Student: The target is a PemK/MazF family toxin from a type II toxin-antitoxin system of Gammaproteobacteria: MAYIPRKGDIVRLNFDPVAGHEQAKQRPALVVSPQAVHETFGLCWVLPITTRVRGTAFEIPVTGGETSGVVLTQQIRTVDFRARGAEFIEAAGEQTREQALHAVRMILG

The starting design is a 79-residue minibinder: DMSEKFIKKFLKSDNPKIREYMKRFMEAKENSESREESLRKQISVLKEMFKNANLTEKEKRQAMYIAMEAVEELQEVEQ

A model of the two together, with the target as the first chain:
């Protein structure tokens, strides 16, 4: 059965919106939408993870695992995780998940 | 409230495909025999909209909000 992202997973996926790129680089991202909508629609919300830290209040440190960097809570994307080749990396650490999900709730409503 | 806001915006969208899909969404919401049937039809319409309407990233985010609410409500009905 193919991988379906779970809320709180860190995945590696292709953020390039243009089809046909032979060397699209996959980047880490945190999944912040519930799995039920992923199963139903084939879509998920993700927040990119980057090592280029700006130090803003909207950057949540990634802790407790193998992934380094910060979660960019203001850069939410709606992605077709199958078309973008989402691959499981790890479940995000509890603190990272809690801080990111709270930030998303405050930003979205 | 947020879903209702986005539904109203989509009903007045400059994109005729979005308007047509949201009209069908409202018909499913208002004219179905049961809450479960209503939600399943709403979800079906949203799937077609994501596939066919060439949504912008902003529109995808807003439509995703509506989709998440519908799925959550369907899970509640099924329990």
């Amino acid at each position: 059965m193919a991988y379906i992202p779970r809320k709180g997973d860190i995945v590696r996926l292709n953020f390039d919106p243009v089809a046909g790129h032979e060397q699209a680089k996959q980047r880490p991202a945190l999944v912040v939408s519930p799995q039920a909508v992923h199963e139903t629609f084939g879509l998920c919300w993700v927040l990119p993870i980057t090592t280029r830290v700006r130090g803003t209040a909207f950057e949540i440190p990634v802790t407790g695992g193998e992934t380094s960097g910060v979660v960019l809570t203001q850069q939410i994307r709606t992605v077709d995780f199958r078309a973008r080749g989402a691959e499981f990396i790890e479940a995000a650490g509890e603190q990272t998940r809690e801080q990111a999900l709270h930030a998303v709730r405050m930003i979205l409503g | 409230d947020m879903s209702e806001k986005f539904i109203k915006k989509f009903l007045k969208s400059d994109n005729p495909k979005i308007r047509e899909y949201m009209k069908r969404f409202m018909e499913a919401k208002e004219n179905s025999e049961s809450r479960e049937e209503s939600l399943r039809k709403q979800i079906s319409v949203l799937k077609e909209m994501f596939k066919n309407a060439n949504l912008t990233e902003k529109e995808k985010r807003q439509a995703m909000y509506i989709a998440m609410e519908a799925v959550e409500e369907l899970q509640e009905v099924e329990q």

Where do they meet?

Tutor: The binder's third and fourth helices cover a largely nonpolar site. The target contributes helical Ala36, Val37, Thr40, Phe41 and Leu108, strand residues Leu43, Cys44, Trp45, Arg77 and Thr78, and loop residues Ser33, Pro34 and Ile76. All structures and binding effects here are computed predictions, not measurements.

Student: Each variant modifies the current lead, the best design so far. Replaced residues are always the binder's, and the partners they touch are the target's. What happens with Ile43Phe, Lys47Met and Arg61Ile?

Tutor: Ile43 touches Phe41, Lys47 lies against Thr40 and Phe41 and hydrogen-bonds to the Thr40 backbone, and Arg61 grazes Trp45, Ile76, Thr78 and Leu108. Predicted affinity is far lower, with no reliable placement of the binder. Methionine cannot make lysine's hydrogen bond, but any of the replacements could be responsible.

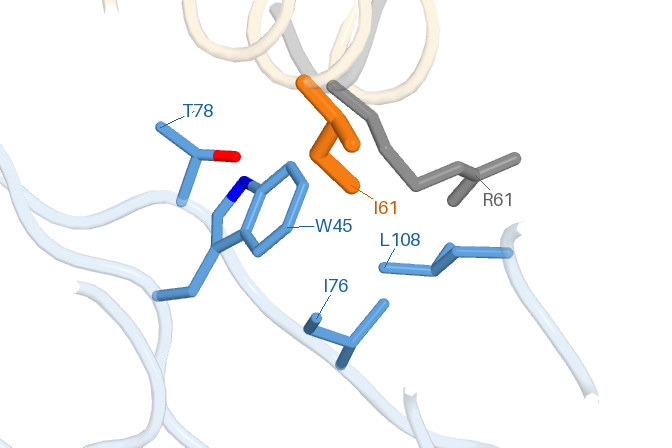
Arg61Ile overlaid on the lead's pose near Trp45, Ile76, Thr78 and Leu108, with the old side chain gray, the new orange and target residues blue. Each close-up shows one of several predicted models, with close polar atoms joined by dashes; the text follows the consensus of the predictions, so the two can differ.

Student: What about Lys47His, Glu57Trp and Tyr65Leu?

Tutor: Lys47 bonds to the backbone of Thr40, and Glu57 to that of Thr78, while Tyr65 rests against Trp45 and Leu108. The combination is predicted to be strongly deleterious. Its binding position is uncertain, so disrupted hydrogen bonds are only one possible cause.

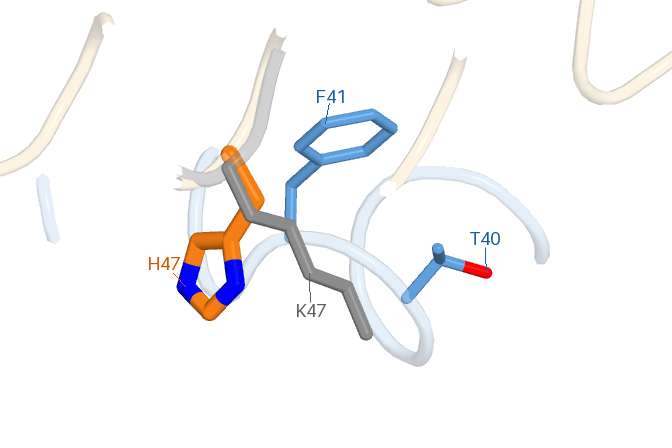
Lys47His overlaid on the lead's pose beside Thr40 and Phe41.

Student: And Met64Val alone?

Tutor: Met64, on the fourth helix, nestles among Val37, Leu43, Cys44, Trp45 and Thr78. Predicted affinity is much lower, and no dependable complex emerges. Short, branched valine probably cannot fill the space methionine reaches, and it suits helices less well.

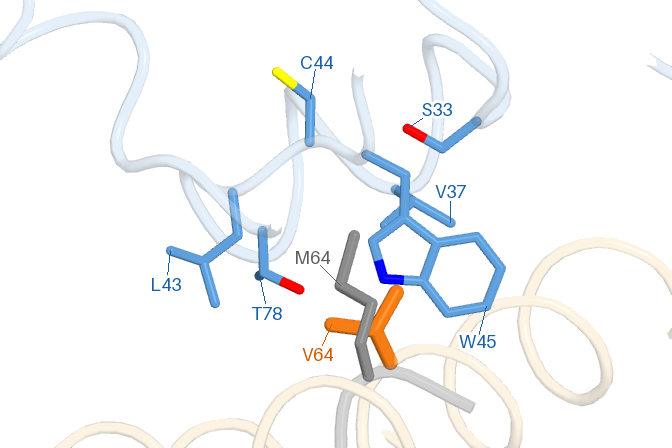
Met64Val with Val37, Leu43, Cys44, Trp45 and Thr78.

Student: What does Phe50Tyr do?

Tutor: Phe50, on the third helix, contacts the target's Phe41 and Leu43. The replacement is predicted to be highly deleterious, leaving the docking unresolved. Tyrosine adds only a hydroxyl, which may crowd this spot or be buried without a partner.

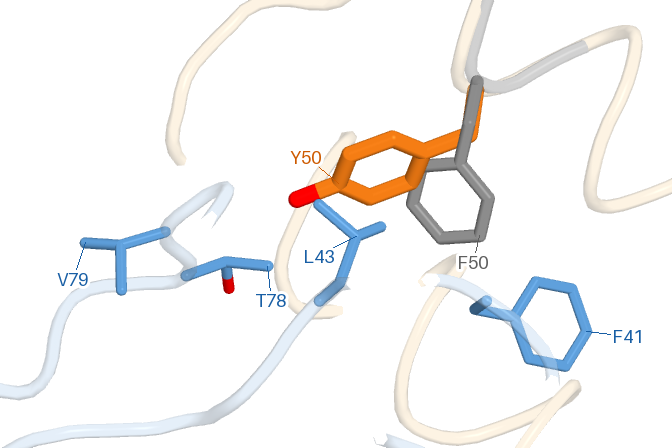
Phe50Tyr overlaid on the lead's pose near Phe41, Leu43 and Thr78.

Student: How do Leu46Val, Met64Arg and Val71Ile fare?

Tutor: Leu46 touches Phe41, Met64 occupies its hollow by Trp45, and Val71 meets Ala36, Val37, Thr40 and Phe41. Predicted affinity is far lower, without a trustworthy arrangement. Burying a charge at 64 is a plausible cost, though it isn't isolated.

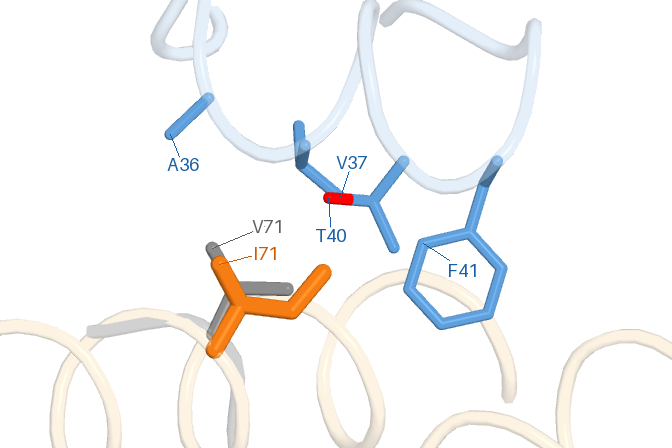
Val71Ile overlaid on the lead's pose beside Ala36, Val37, Thr40 and Phe41.

Student: Take Leu46His, Tyr65Trp and Ala67Ile.

Tutor: Leu46 and Ala67 both border Phe41, and Tyr65 covers Trp45 and Leu108. Together these are predicted to be severely deleterious, and the binder finds no clear position. Added polarity or bulk around Phe41 might be the trouble, as might the larger ring at 65.

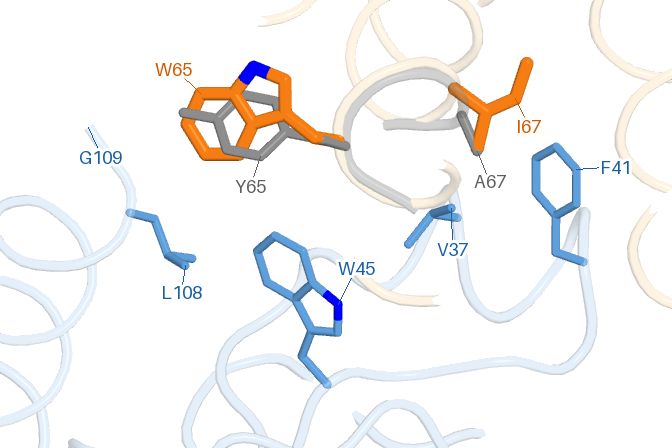
Tyr65Trp and Ala67Ile overlaid on the lead's pose near Val37, Phe41, Trp45 and Leu108.

Student: What of Ile43Leu, Lys47Leu and Met64Leu?

Tutor: Ile43 and Lys47 flank Phe41, the lysine also bonding to Thr40, while Met64 sits between Val37 and Trp45. Predicted affinity is much lower, and the modelled complex is unreliable. Leucine cannot supply that bond, and its branch may fit poorly at 64.

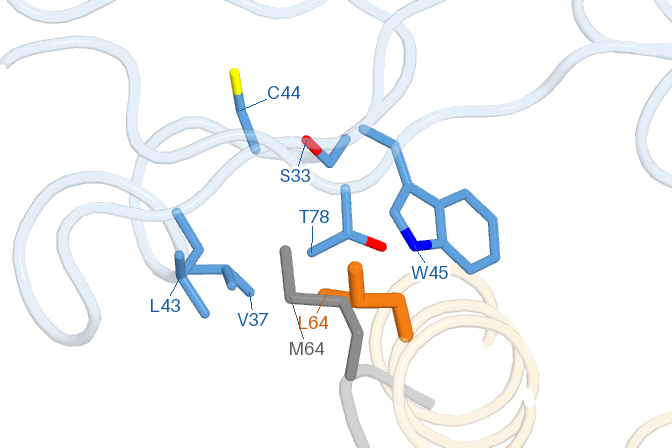
Met64Leu among Val37, Leu43, Cys44, Trp45 and Thr78.

Student: And Phe50Val, Glu57Leu and Arg61Leu?

Tutor: Phe50 leans on Phe41 and Leu43, Glu57 bonds to the Thr78 backbone, and Arg61 skims the patch around Leu108. The set is predicted to be strongly deleterious, with no credible docking. It removes both a ring and a hydrogen-bonding group, so it says little about any single position.

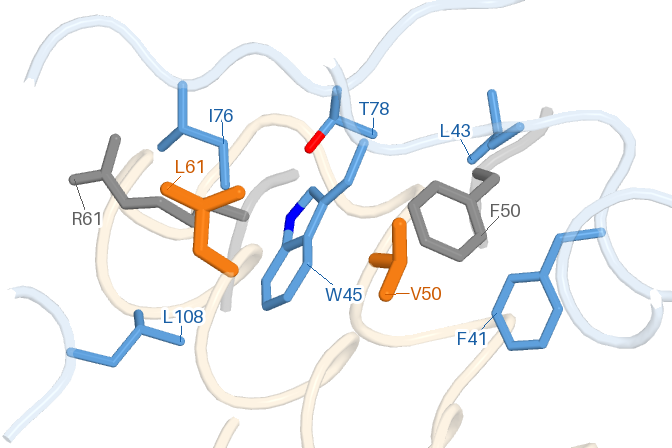
Arg61Leu and Phe50Val with Phe41, Leu43, Trp45, Ile76, Thr78 and Leu108.

Student: How about Glu57Ile, Tyr65Phe and Val71Ile?

Tutor: Glu57 holds the Thr78 backbone, Tyr65 meets Trp45 and Leu108, and Val71 faces the helix bearing Val37. Predicted affinity is far lower, and the placement is doubtful. Losing glutamate's bond could matter, but so could losing the hydroxyl or enlarging valine.

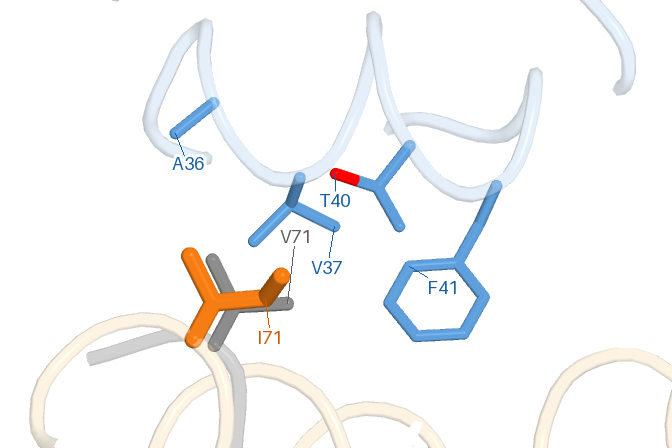
Val71Ile beside Ala36, Val37, Thr40 and Phe41.

Student: What happens with Met68Ile?

Tutor: Met68, on the fourth helix, touches Pro34, Val37 and Trp45. Predicted affinity is higher, and this variant becomes the current lead. Ile68 has the same partners, so contacts alone don't explain the gain. A stiffer side chain may fit this surface with less freedom to lose on binding.

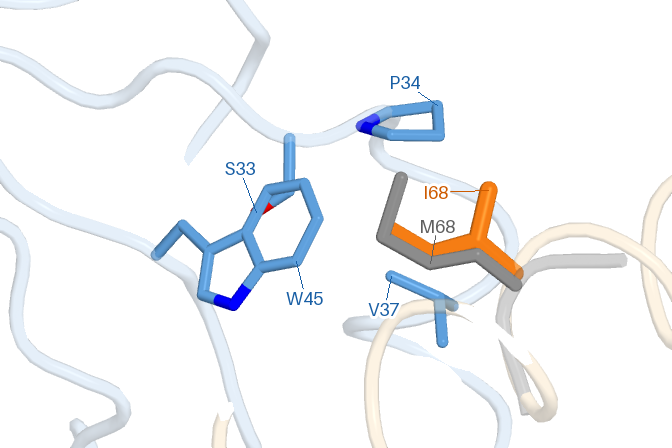
Met68Ile with Ser33, Pro34, Val37 and Trp45.

Student: With Ile68 carried forward, what does Lys47Leu do?

Tutor: Lys47 lies along Thr40 and Phe41 and bonds to the Thr40 backbone. The replacement is predicted to be deleterious. Leu47 keeps both neighbors but loses the bond, and the binder's Val71 loses touch with Thr40. That suggests lysine's polar tip helps seat the binder.

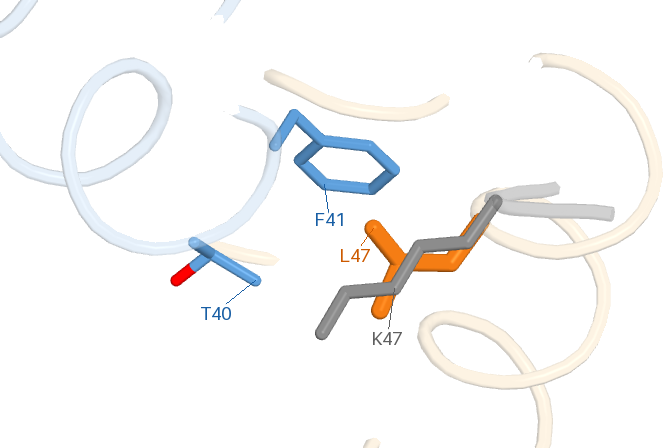
Lys47Leu beside Thr40 and Phe41.

Student: And Lys60Gln?

Tutor: Lys60 rests against Thr78. The change is predicted to be neutral, so the current lead stays. Gln60 makes the same contact, which apparently doesn't need a positive charge.

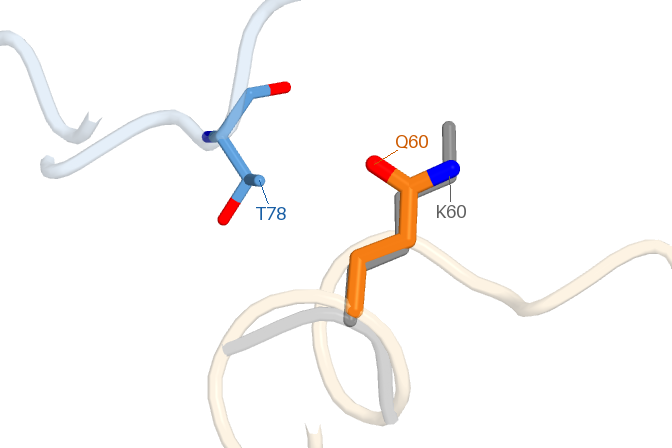
Lys60Gln next to Thr78.

Student: What about Met64Arg, Ile68Leu and Gln75Thr?

Tutor: Met64 and Ile68 share Val37 and Trp45 as partners, while Gln75 just brushes Ala36. Predicted affinity is much lower, with no convincing bound position. Both variants containing Arg64 fare this way, consistent with an unwelcome charge, though each has other replacements.

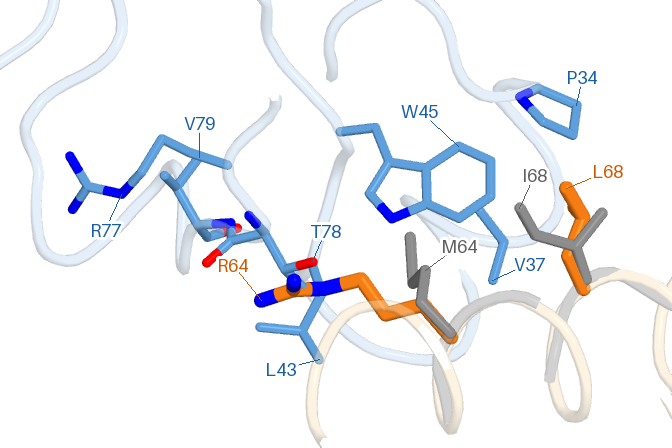
Met64Arg and Ile68Leu overlaid on the lead's pose near Pro34, Val37, Leu43, Trp45 and Thr78.

Student: How does Met64Tyr compare?

Tutor: Met64 reaches Val37, Leu43, Cys44, Trp45 and Thr78. Predicted affinity is lower. Tyr64 keeps those partners, adds Phe41 and bonds to the Leu43 backbone. However, the binder's Lys47 loses its hydrogen bond, and its Val71 leaves Thr40 and Phe41. The rigid ring seems to gain local contacts by displacing the binder elsewhere.

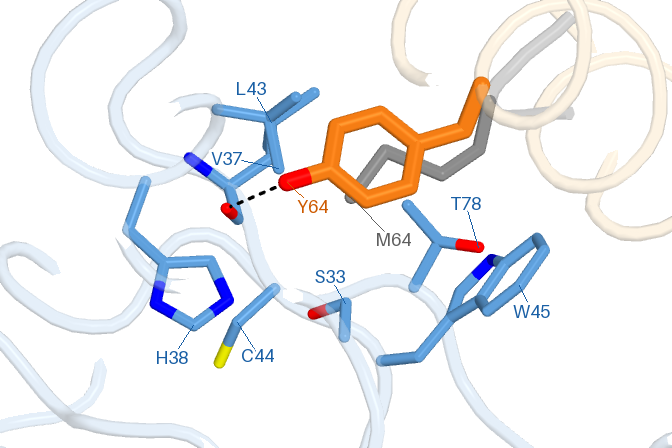
Met64Tyr among Val37, Leu43, Cys44, Trp45 and Thr78.

Student: Consider Ile43Met, Arg61Met and Ile68Phe.

Tutor: In the current lead, Ile43 touches Phe41, Arg61 touches Leu108, and Ile68 meets Pro34, Val37 and Trp45. The trio is predicted to be highly deleterious. Met43 moves to Ala36, Val37 and Thr40, Met61 moves to Thr78, and Phe68 trades Val37 for Ser33. The binder's Glu72 gains a salt bridge to the target's Lys7, but Lys47 loses its bond and its Phe41 contact, and Lys60 leaves Thr78. The binder appears to shift, perhaps because of the bulk at 68.

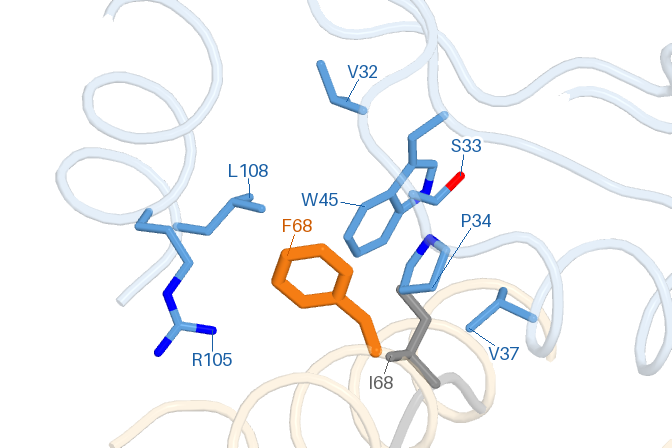
Ile68Phe with Ser33, Pro34, Val37 and Trp45.

Student: And Lys47Arg, Phe50Arg and Ile68Val?

Tutor: Lys47 and Phe50 both contact Phe41, also reaching Thr40 and Leu43 respectively, while Ile68 sits by Pro34, Val37 and Trp45. Predicted affinity is far lower. Arg47 touches only Thr40, without the bond. Arg50 bonds to the Phe41 backbone but leaves Leu43, and Val68 keeps isoleucine's partners. Elsewhere, the binder's Ile43 loses Phe41, and Lys60 and Met64 lose Thr78. Contacts gained around Phe41 and Pro34 seemingly don't compensate for this rearrangement.

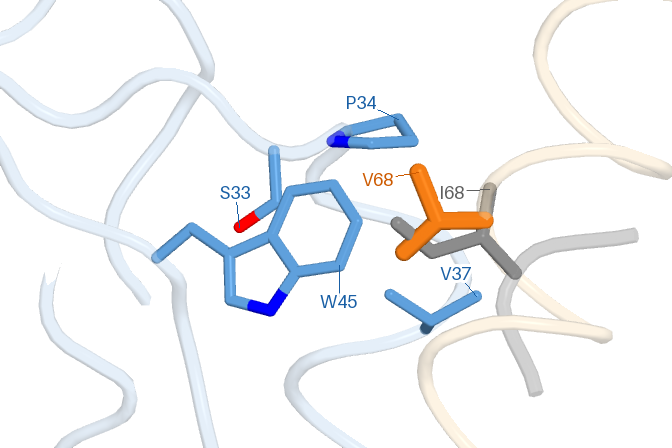
Ile68Val with Ser33, Pro34, Val37 and Trp45.

Student: What do Arg35Lys, Arg61Leu and Ala70Val give?

Tutor: Arg35 and Ala70 have no consistent target partner, and Arg61 touches Leu108. The combination is predicted to be beneficial and becomes the current lead. Leu61 settles against Trp45, Ile76 and Leu108, and the binder's Ile43 gains Thr40, while Lys35 and Val70 make no lasting contact. Leucine covering a nonpolar patch is the likeliest explanation, but it isn't isolated, and it didn't rescue the earlier variant with Phe50Val and Glu57Leu.

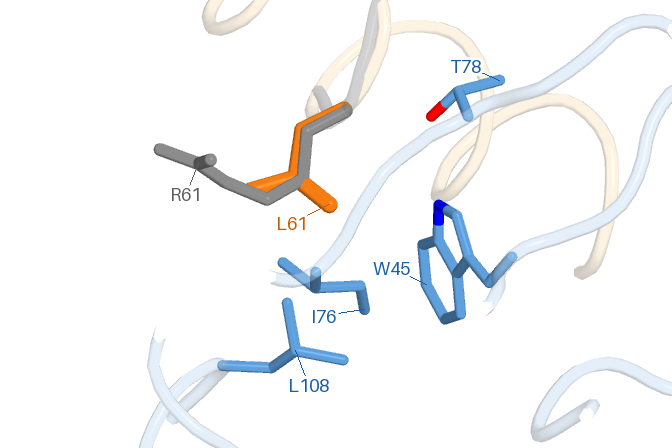
Arg61Leu with Trp45, Ile76, Thr78 and Leu108.

Student: On that lead, what about Met2Ile, Lys60Gln and Leu61Phe?

Tutor: Met2 grazes Leu108, Lys60 contacts Thr78, and Leu61 covers Trp45, Ile76 and Leu108. Predicted affinity is essentially unchanged, so the current lead stands. Ile2 has no regular partner, Gln60 and Phe61 keep their predecessors' contacts, and the binder's Glu57 loses a salt bridge that the lead makes with Arg77. The patch seems able to accommodate a ring, though opposing effects could cancel.

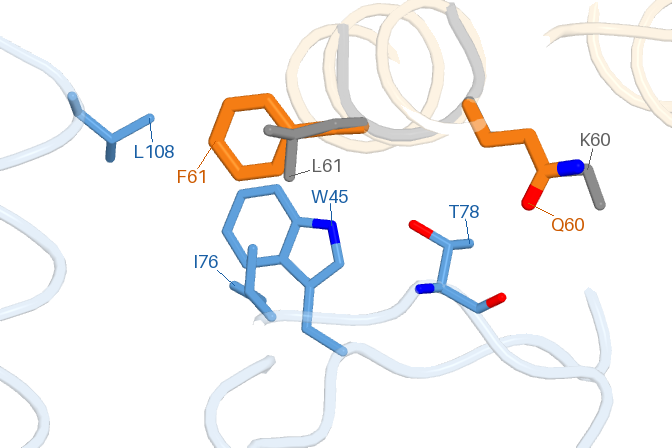
Leu61Phe and Lys60Gln with Trp45, Ile76, Thr78 and Leu108.

Student: Which design is best overall?

Tutor: The one carrying Arg35Lys, Arg61Leu, Met68Ile and Ala70Val. Its predicted affinity is far higher than the starting design's, and its interface is modelled with confidence: DMSEKFIKKFLKSDNPKIREYMKRFMEAKENSESKEESLRKQISVLKEMFKNANLTEKEKLQAMYIAIEVVEELQEVEQ

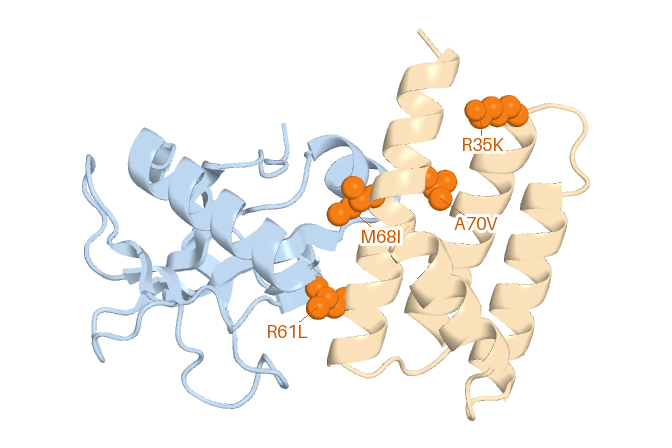
The whole final complex, with the target pale blue, the binder pale orange and side chains that differ from the start as orange spheres.

Student: So what does this target want from a binder?

Tutor: The predictions favor closely fitted nonpolar side chains along the fourth helix: flexible methionine at 64 and isoleucine at 68, both against the target's Val37 and Trp45. At 61, leucine or perhaps phenylalanine suits the patch formed by Trp45, Ile76 and Leu108, with the binder's Tyr65 alongside.

The target's Phe41 is surrounded by the binder's Ile43, Leu46, Phe50, Ala67 and Val71. Phenylalanine is favored over tyrosine at 50, while the others are changed only in combinations, so their individual needs remain uncertain. Among polar contacts, the predictions favor Lys47 bonding to the Thr40 backbone. Glu57 pairs with Arg77, although a variant without that bridge fares about as well, and position 60 accepts lysine or glutamine.

The predictions argue against valine or tyrosine at 64, a hydroxyl at 50 and leucine at 47, and more tentatively against arginine at 50 or 64 and a ring at 68. They favor filling nonpolar patches while preserving the contacts around Thr40 and Phe41.